The target is an N-acetyltransferase from Actinomycetes.

Target sequence: MTERPFVPADFVVPLELDGPGFRLIPLEPEHNSADLAAWSSSMEHIRATPGFGGRPWPHDMTAAQNLADLEQHAADFAARIGFTYTVVAPDRPDGQEVIGCVYVYRPQPGDPGDAAVRSWVRADHAELDSVLYVTVRDWLARDWPFHAVEYAPRH

Starting binder sequence: DDDDSPADRAARRELYRRMLRRLLERMPGNPSVRRAAELFERNPDSPLFSRLFSPTARRELGF

Here is the predicted structure of the unmutated complex.
């Protein structure tokens, strides 16, 4: 049985993306405290973000539960089946201040496209949501091997 | 414990340097490779390189 890879063998995963007022770096478990603080303060806002309606997350989680999720995202990155990036403040590129997150994942079986992408920003940085979307959309078209990306648009 | 000794760090740094040099030669116009090389010049001990050169990625990239 032949397994279909999510990205070509010669794909070199981007390690960074600079944007206006933010930077993306690969999500690390060390981001846990700042990541939890960012999304747990913004749950209603994230539920209203395009791409997050009807999903079970966000919901209340302990720090240990959030860490397990971050560890799974990091493992997926290493296995090249899903690439999660932490959105950080540009003057704190080590993940000490988390603004949001971007998920670049293999589509579920039967779903359209070559990649399923979603992103959120914390509520007190809501003005960055459209800028993040445009920056990531253009990055996906430029530096990634996908022809059809499912990424809920912003207006 | 899983000590990250100076010798282990030096060996890992040299491994990543070699792999980045090979990628720059194979893909000189690739922006992801160029940005990774720039990061290596700034911080050769960055933990990000283990994400770029995971065991899976090394096999697929031909290392």
């Amino acid at each position: 049985m032949t397994e279909r890879p999510f990205v070509p063998a010669d794909f070199v995963v981007p390690l960074e993306l600079d944007g206006p007022g933010f930077r993306l770096i690969p999500l690390e478990p060390e981001h846990n405290s700042a990541d939890l603080a960012a999304w747990s303060s913004s749950m209603e806002h994230i539920r209203a973000t395009p791409g997050f309606g009807g999903r079970p997350w966000p919901h209340d989680m302990t720090a240990a539960q959030n860490l397990a999720d971050l560890e799974q995202h990091a493992a997926d990155f290493a296995a090249r089946i899903g690439f999660t990036y932490t959105v950080v403040a540009p003057d704190r590129p080590d993940g000490q201040e988390v603004i949001g997150c971007v998920y670049v994942y293999r589509p579920q079986p039967g779903d359209p496209g070559d990649a399923a992408v979603r992103s959120w920003v914390r509520a007190d940085h809501a003005e960055l949501d459209s800028v993040l979307y445009v920056t990531v959309r253009d990055w996906l078209a430029r530096d990634w091997p996908f022809h059809a990306v499912e990424y809920a648009p912003r207006h | 414990d899983d000590d990250d000794s100076p010798a282990d760090r030096a060996a890992r740094r040299e491994l990543y340097r070699r792999m980045l040099r090979r990628l720059l030669e194979r893909m000189p116009g690739n922006p992801s490779v160029r940005r990774a090389a720039e990061l290596f010049e700034r911080n050769p001990d960055s933990p990000l390189f283990s994400r770029l050169f995971s065991p899976t990625a090394r096999r697929e990239l031909g290392f």

All structures and binding effects described here come from computational prediction, not from laboratory measurement.

Q: Ser32, in the binder's second helix, rests against the target's Val12 and Pro14. What does S32Y do?

A: Predicted affinity decreases sharply, and the starting design remains the current lead. Tyr32 keeps Pro14 and hydrogen bonds to the target's Asp143, but both it and the binder's Met27 lose touch with Val12. The ring is probably too bulky to sit where serine does, and a new hydrogen bond does not make up for the poorer fit.

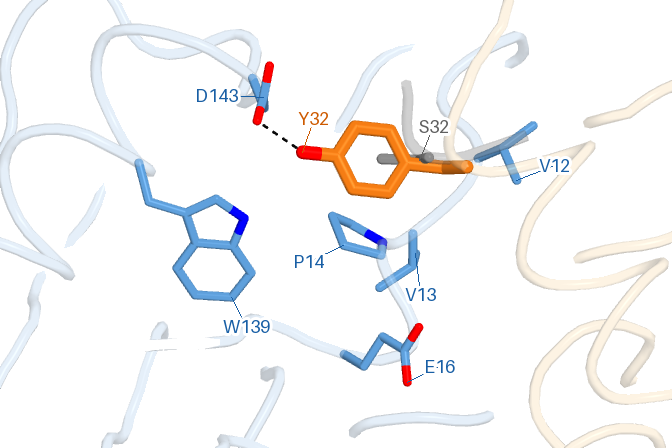
S32Y near the target's Val12, Pro14 and Asp143, with the old side chain in gray, the new one in orange and target residues in blue. In every panel, a dashed line is a polar contact in that particular model; the discussion ignores those that don't recur across predictions.

Q: Next along the binder, Val33 also lies against the target's Val12. How does V33I fare?

A: It comes out behind in the prediction and is dropped. Ile33 still meets Val12, while the binder's Met27 no longer does. The extra carbon finds no new partner and may simply crowd a spot that valine already fills.

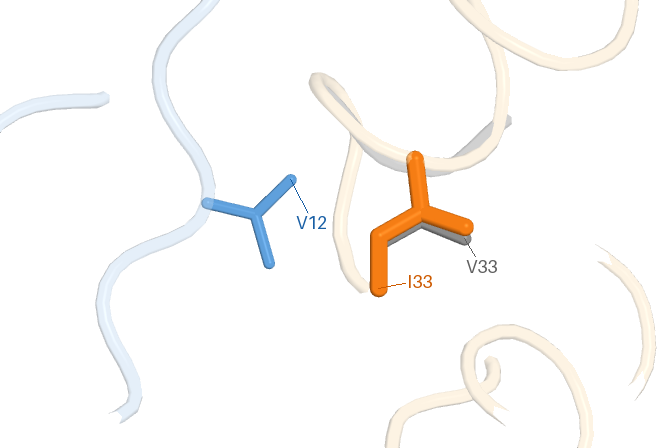
V33I beside the target's Val12.

Q: Leu48, in the binder's third helix, makes nonpolar contact with the target's Leu15 and Pro26. What happens with L48D?

A: This mutation is expected to reduce affinity greatly, so leucine stays. The binder can no longer be placed on the target with confidence, which leaves no new contacts to interpret. A likely cause is the cost of stripping water from a charged carboxylate to set it against a hydrophobic patch, especially with the target's acidic Glu28 nearby.

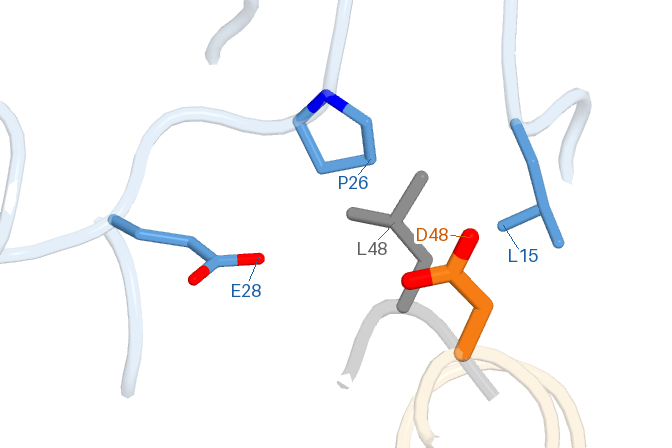
L48D with the target's Leu15, Pro26 and Glu28.

Q: The binder's Arg42, in the second helix, forms a salt bridge with the target's Glu16 but also lies near the like charge of its Arg23. What is the effect of R42N?

A: Predicted affinity is essentially unchanged, and the current lead keeps arginine. Asn42 makes no lasting contact with the target, and the binder's Arg35 pairs with Glu16 instead. That replacement, perhaps with relief from the repulsion, may explain why the original salt bridge is dispensable.

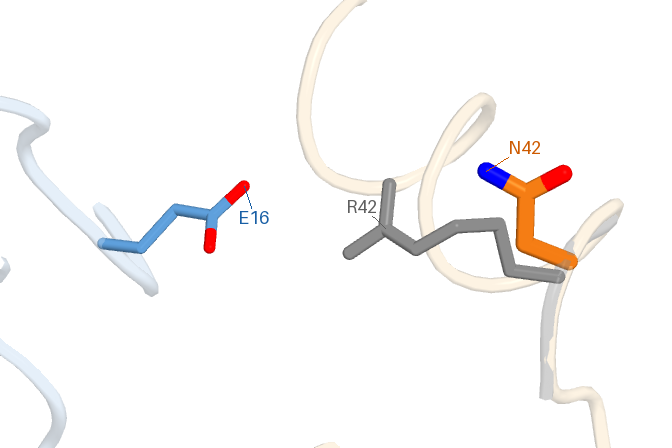
R42N near the target's Glu16.

Q: Ser54, in the loop after the binder's third helix, nestles against the target's Ala78 and hydrogen bonds to its backbone. What does this step make of S54Y?

A: The variant falls far behind in the prediction and is discarded. No reliable bound arrangement emerges. Serine's hydroxyl sits close to its own main chain, so this bond implies a close approach between the proteins. Tyrosine carries its hydroxyl at the far end of a large ring, and probably can neither fit the gap nor recreate the bond.

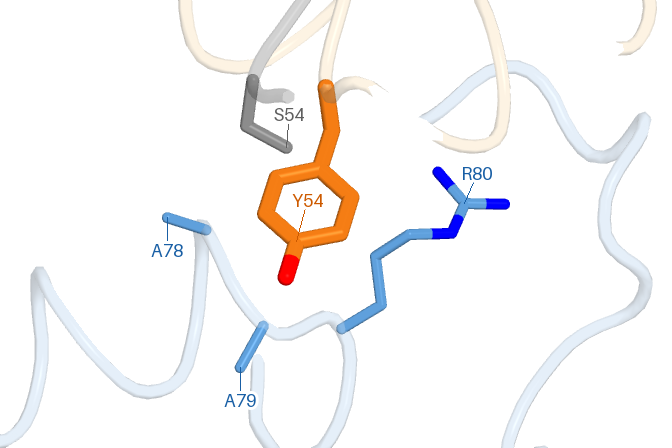
S54Y alongside the target's Ala78, Ala79 and Arg80.

Q: Pro31, at the start of the binder's second helix, only grazes the target's Asp143. What follows from P31G?

A: The mutation is expected to enhance affinity, and it joins the current lead. Gly31 has no persistent target contact of its own. Further along the helix, however, the binder's Arg35 gains a salt bridge with Asp143, and its Leu39 comes to rest on the target's Glu16. The benefit seems indirect: removing the rigid proline ring may let the helix settle more favorably against the target.

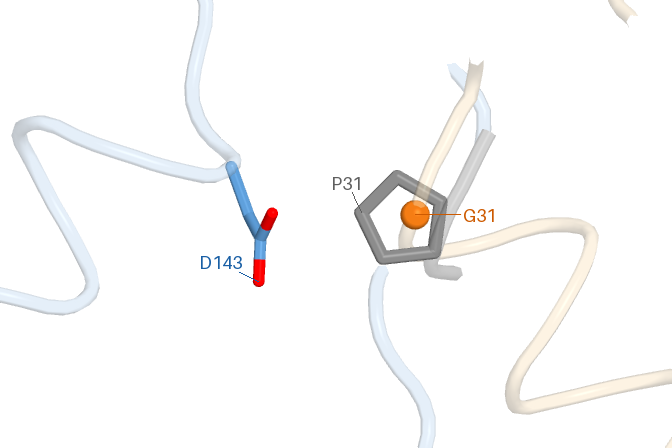
P31G near the target's Asp143.

Q: With Gly31 in place, the binder's Ser32 still touches the target's Val12 and Pro14. How does S32N compare?

A: Predicted affinity increases, making the design with P31G/S32N the current lead. Asn32 retains both contacts and adds hydrogen bonds to the backbone of Val12 and to Asp143, although the binder's Met27 draws away from Val12. A compact, neutral amide can both donate and accept hydrogen bonds, and it appears to reach these partners without spoiling the packing.

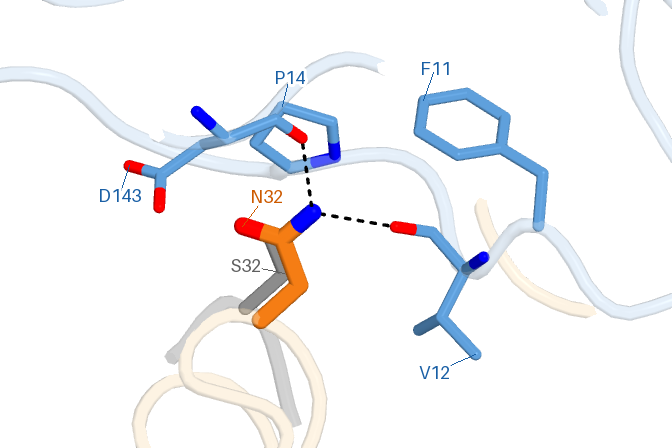
S32N among the target's Phe11, Val12, Pro14 and Asp143.

Q: The binder's Asn32 now both hydrogen bonds and packs at this site. What happens with N32V, which brings a nonpolar side chain of similar size?

A: The two are about level in the prediction, and asparagine is retained. Val32 gives up the hydrogen bonds but lies against the target's Val12, Pro14 and Asp143. The binder's Met27 also picks up the target's Asp10 and Val12, and its Thr56 meets the target's Arg80. Added packing apparently can stand in for the polar contacts.

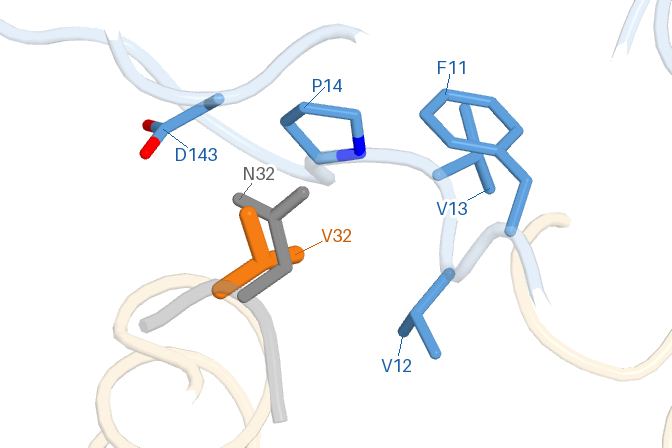
N32V with the target's Val12, Pro14 and Asp143.

Q: What about N32A, which trims the same binder residue, lying between the target's Val12, Pro14 and Asp143, to a methyl group?

A: Here predicted affinity decreases, so Asn32 stays. Alanine still touches Val12 and Pro14, and the binder's Met27 regains Val12, but the hydrogen bonds are gone and Asp143 is out of reach. Read alongside valine, this suggests that a side chain lacking those bonds needs enough volume to compensate.

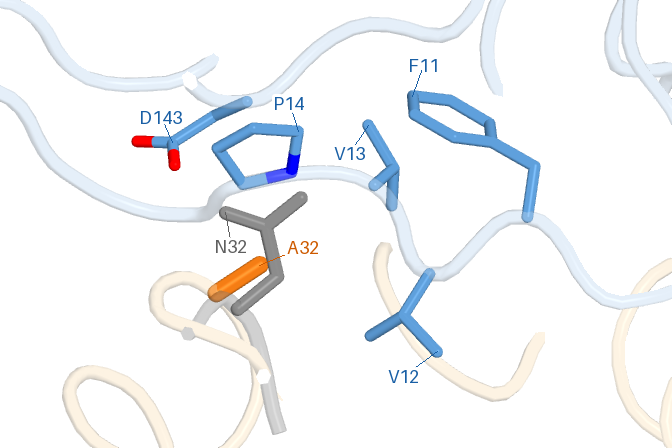
N32A beside the target's Val12, Pro14 and Asp143.

Q: Glu60, in the binder's fourth helix, leans on the target's Ala9 and Arg80 and forms a salt bridge with the latter. How does E60F turn out?

A: It is expected to reduce affinity substantially and is not kept. Phe60 contacts the target's Asp10 in place of Ala9 and Arg80, and the binder's Thr56 loses the target's Ala79. The ring cannot supply the negative charge that pairs with arginine, and losing that pairing probably loosens this end of the interface.

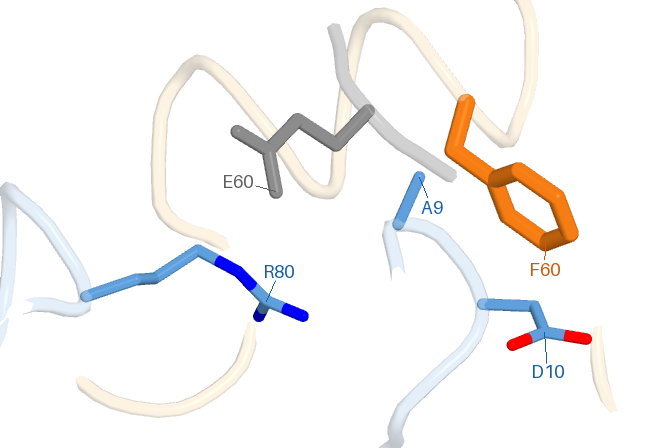
E60F near the target's Ala9, Asp10 and Arg80.

Q: Met27, in the loop before the binder's second helix, only brushes the target's Asp10 and Val12 in the current lead. What does M27V do?

A: Predicted affinity drops steeply, and methionine remains. Val27 makes just a faint contact with Asp10, and the interface shifts around it. The binder's Leu23 gains the target's Asp10 and Val12, and its Leu52 gains Val13. Meanwhile its Arg42 loses the salt bridge to Glu16, Phe49 loses Leu15, and Arg51 loses Pro26. Residue 27's own contacts do not explain so large an effect. Valine is short and branches next to the backbone, so it may disturb the loop or the binder's internal packing.

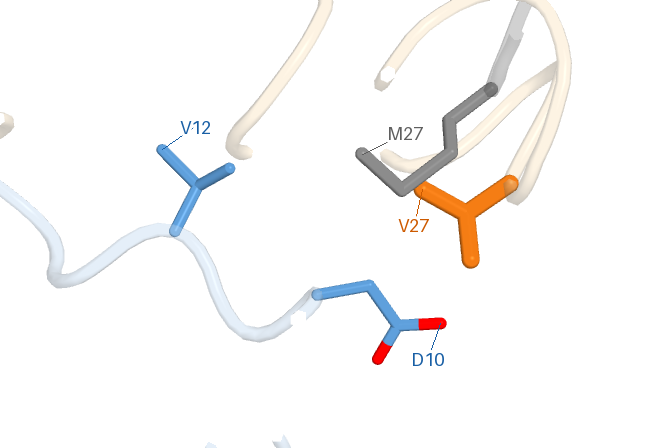
M27V with the target's Asp10 and Val12.

Q: In the current lead, the binder's Leu48 touches the target's Leu15, Glu16 and Pro26. What is the result of L48A?

A: The prediction shows little difference, and Leu48 is carried forward. Ala48 still reaches Leu15 and Pro26, though not Glu16. The binder's Leu39 gains Leu15 and its Pro47 gains the target's Glu28, while its Arg51 loses Pro26. Neighbors seem able to make up for a smaller nonpolar residue, which points to charge or polarity, more than lost bulk, as the trouble with aspartate.

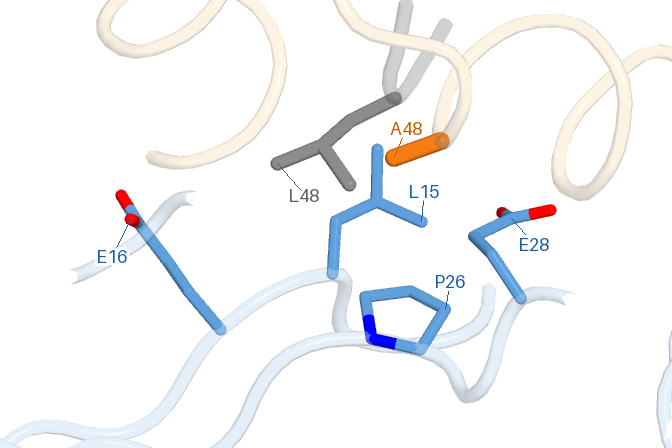
L48A against the target's Leu15, Glu16, Pro26 and Glu28.

Q: The binder's Asn32 packs with the target's Val12 and Pro14 and hydrogen bonds to Val12 and Asp143. What does N32D do, keeping the shape but swapping the amide for a carboxylate?

A: The design comes out far behind in the prediction, leaving the current lead as it is. Asp32 keeps only its packing against Pro14 and places a negative charge near that of Asp143. Charged aspartate cannot donate a hydrogen bond from its side chain, and repulsion probably compounds the loss. Renewed contact between the binder's Met27 and the target's Asp10 and Val12 does not rescue it.

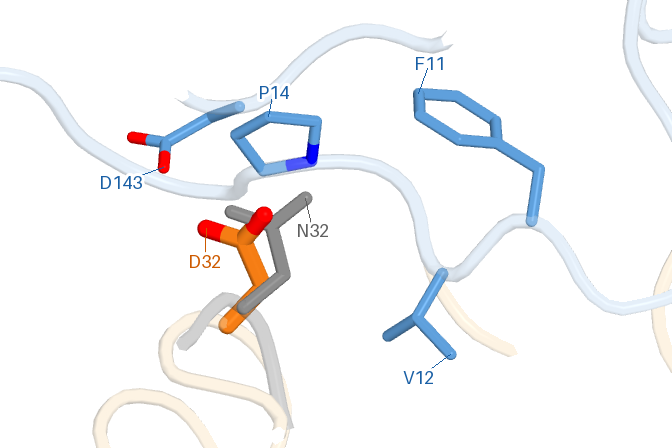
N32D among the target's Phe11, Val12, Pro14 and Asp143.

Q: Leu39, in the binder's second helix, lies along the target's Glu16. How does L39I compare?

A: Predicted affinity holds roughly steady, and leucine is kept. Ile39 maintains the contact with Glu16 and also reaches the target's Leu15. Both hydrophobic shapes seem to suit this position, and the added contact brings no evident gain.

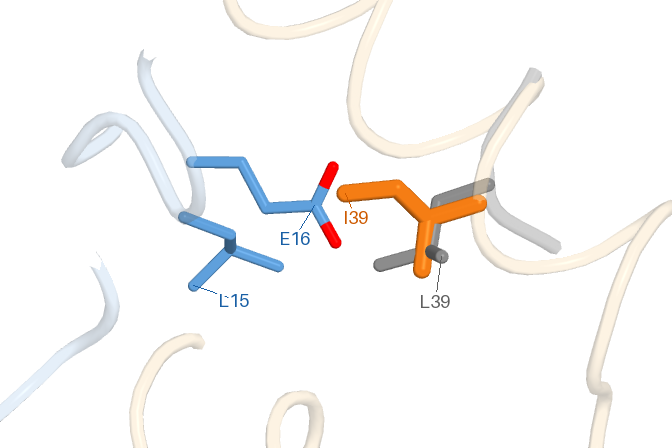
L39I beside the target's Leu15 and Glu16.

Q: The binder's Glu60 touches the target's Ala9 and pairs with its Arg80. What happens when E60R reverses the charge?

A: A large decrease in affinity is predicted, so glutamate stays. Arg60 touches only Ala9, and the salt bridge is gone. The binder's Ser54 also loses its packing and hydrogen bond with the target's Ala78, and its Leu52 loses the target's Val12. Repulsion from Arg80 may contribute, but neutral phenylalanine also fares poorly, so the missing acidic partner is the likeliest shared cause.

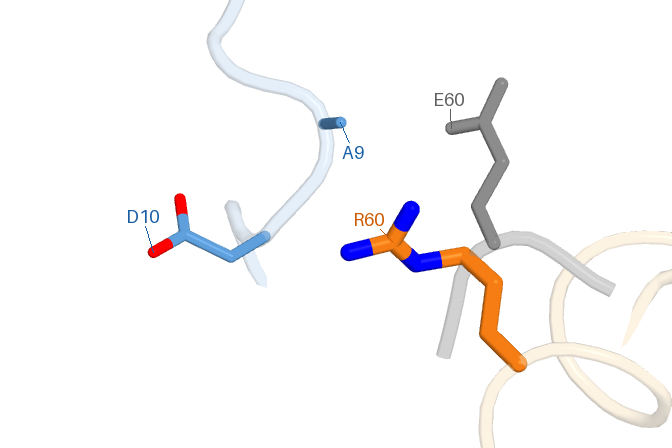
E60R near the target's Ala9 and Asp10, with the old binder superimposed on the new pose.

Q: The binder's Met27 sits at the fringe of the interface, in light contact with the target's Asp10 and Val12. What comes of M27L?

A: No real change in affinity is expected, and the current lead keeps methionine. Leu27 makes the same glancing contacts. Leucine is close to methionine in bulk and branches farther from the backbone than valine, which supports the idea that this position depends on shape more than on direct contact with the target.

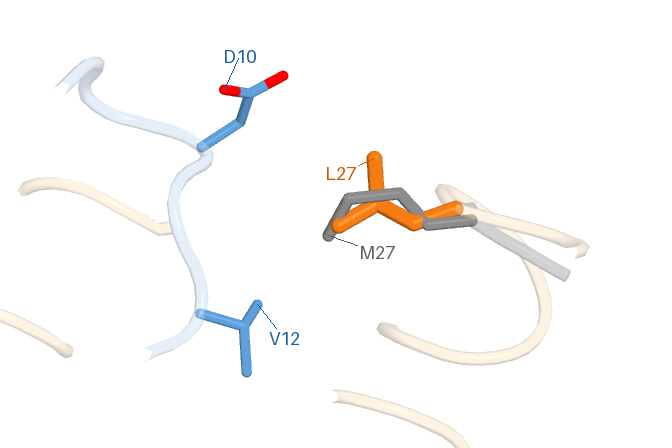
M27L with the target's Asp10 and Val12.

The best design overall carries P31G/S32N. It comes out far ahead of the starting binder in the prediction, and its interface is modelled with confidence.

Final binder sequence: DDDDSPADRAARRELYRRMLRRLLERMPGNGNVRRAAELFERNPDSPLFSRLFSPTARRELGF

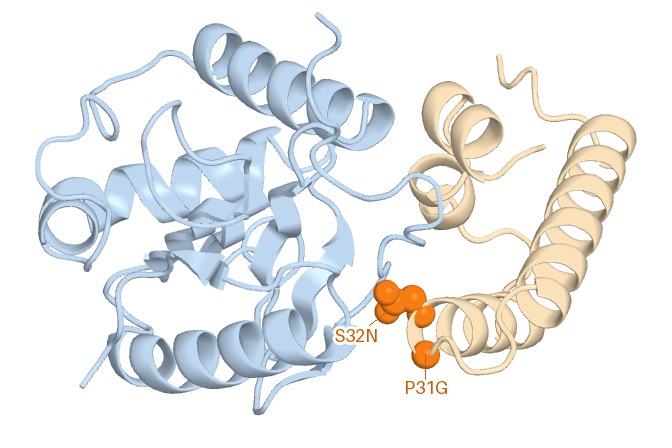
The whole final complex, with the target in pale blue, the binder in pale orange and the side chains that differ from the start as orange spheres.

The predictions favor a binder that follows the target's loop from Ala9 to Glu16 while also engaging Asp143 and the stretch from Phe77 to Arg80. At binder position 32, they favor a medium-sized, uncharged side chain: asparagine to hydrogen bond with Val12 and Asp143, or valine to pack there. Alanine offers too little, tyrosine appears too large, and aspartate brings an unwelcome charge. Glycine is preferred to proline at 31, and comes with a salt bridge from the binder's Arg35 to Asp143.

The target's Val12, Leu15 and Pro26 are covered by the binder's nonpolar Val33, Leu48, Phe49 and Leu52. Valine is favored over isoleucine at 33, and position 48 accepts leucine or alanine but not aspartate. Position 39 takes leucine or isoleucine, and position 27 takes methionine or leucine but not valine.

On the other side of the interface, the predictions favor a small serine at 54 to bond with the backbone of the target's Ala78, and an acidic glutamate at 60 to pair with its Arg80. A bulky ring at either position, or a positive charge at 60, is best avoided. Salt bridges are not all equally valuable here: the binder's Arg42 can give up its link to Glu16 at little predicted cost, whereas both replacements of Glu60 are expected to weaken binding greatly.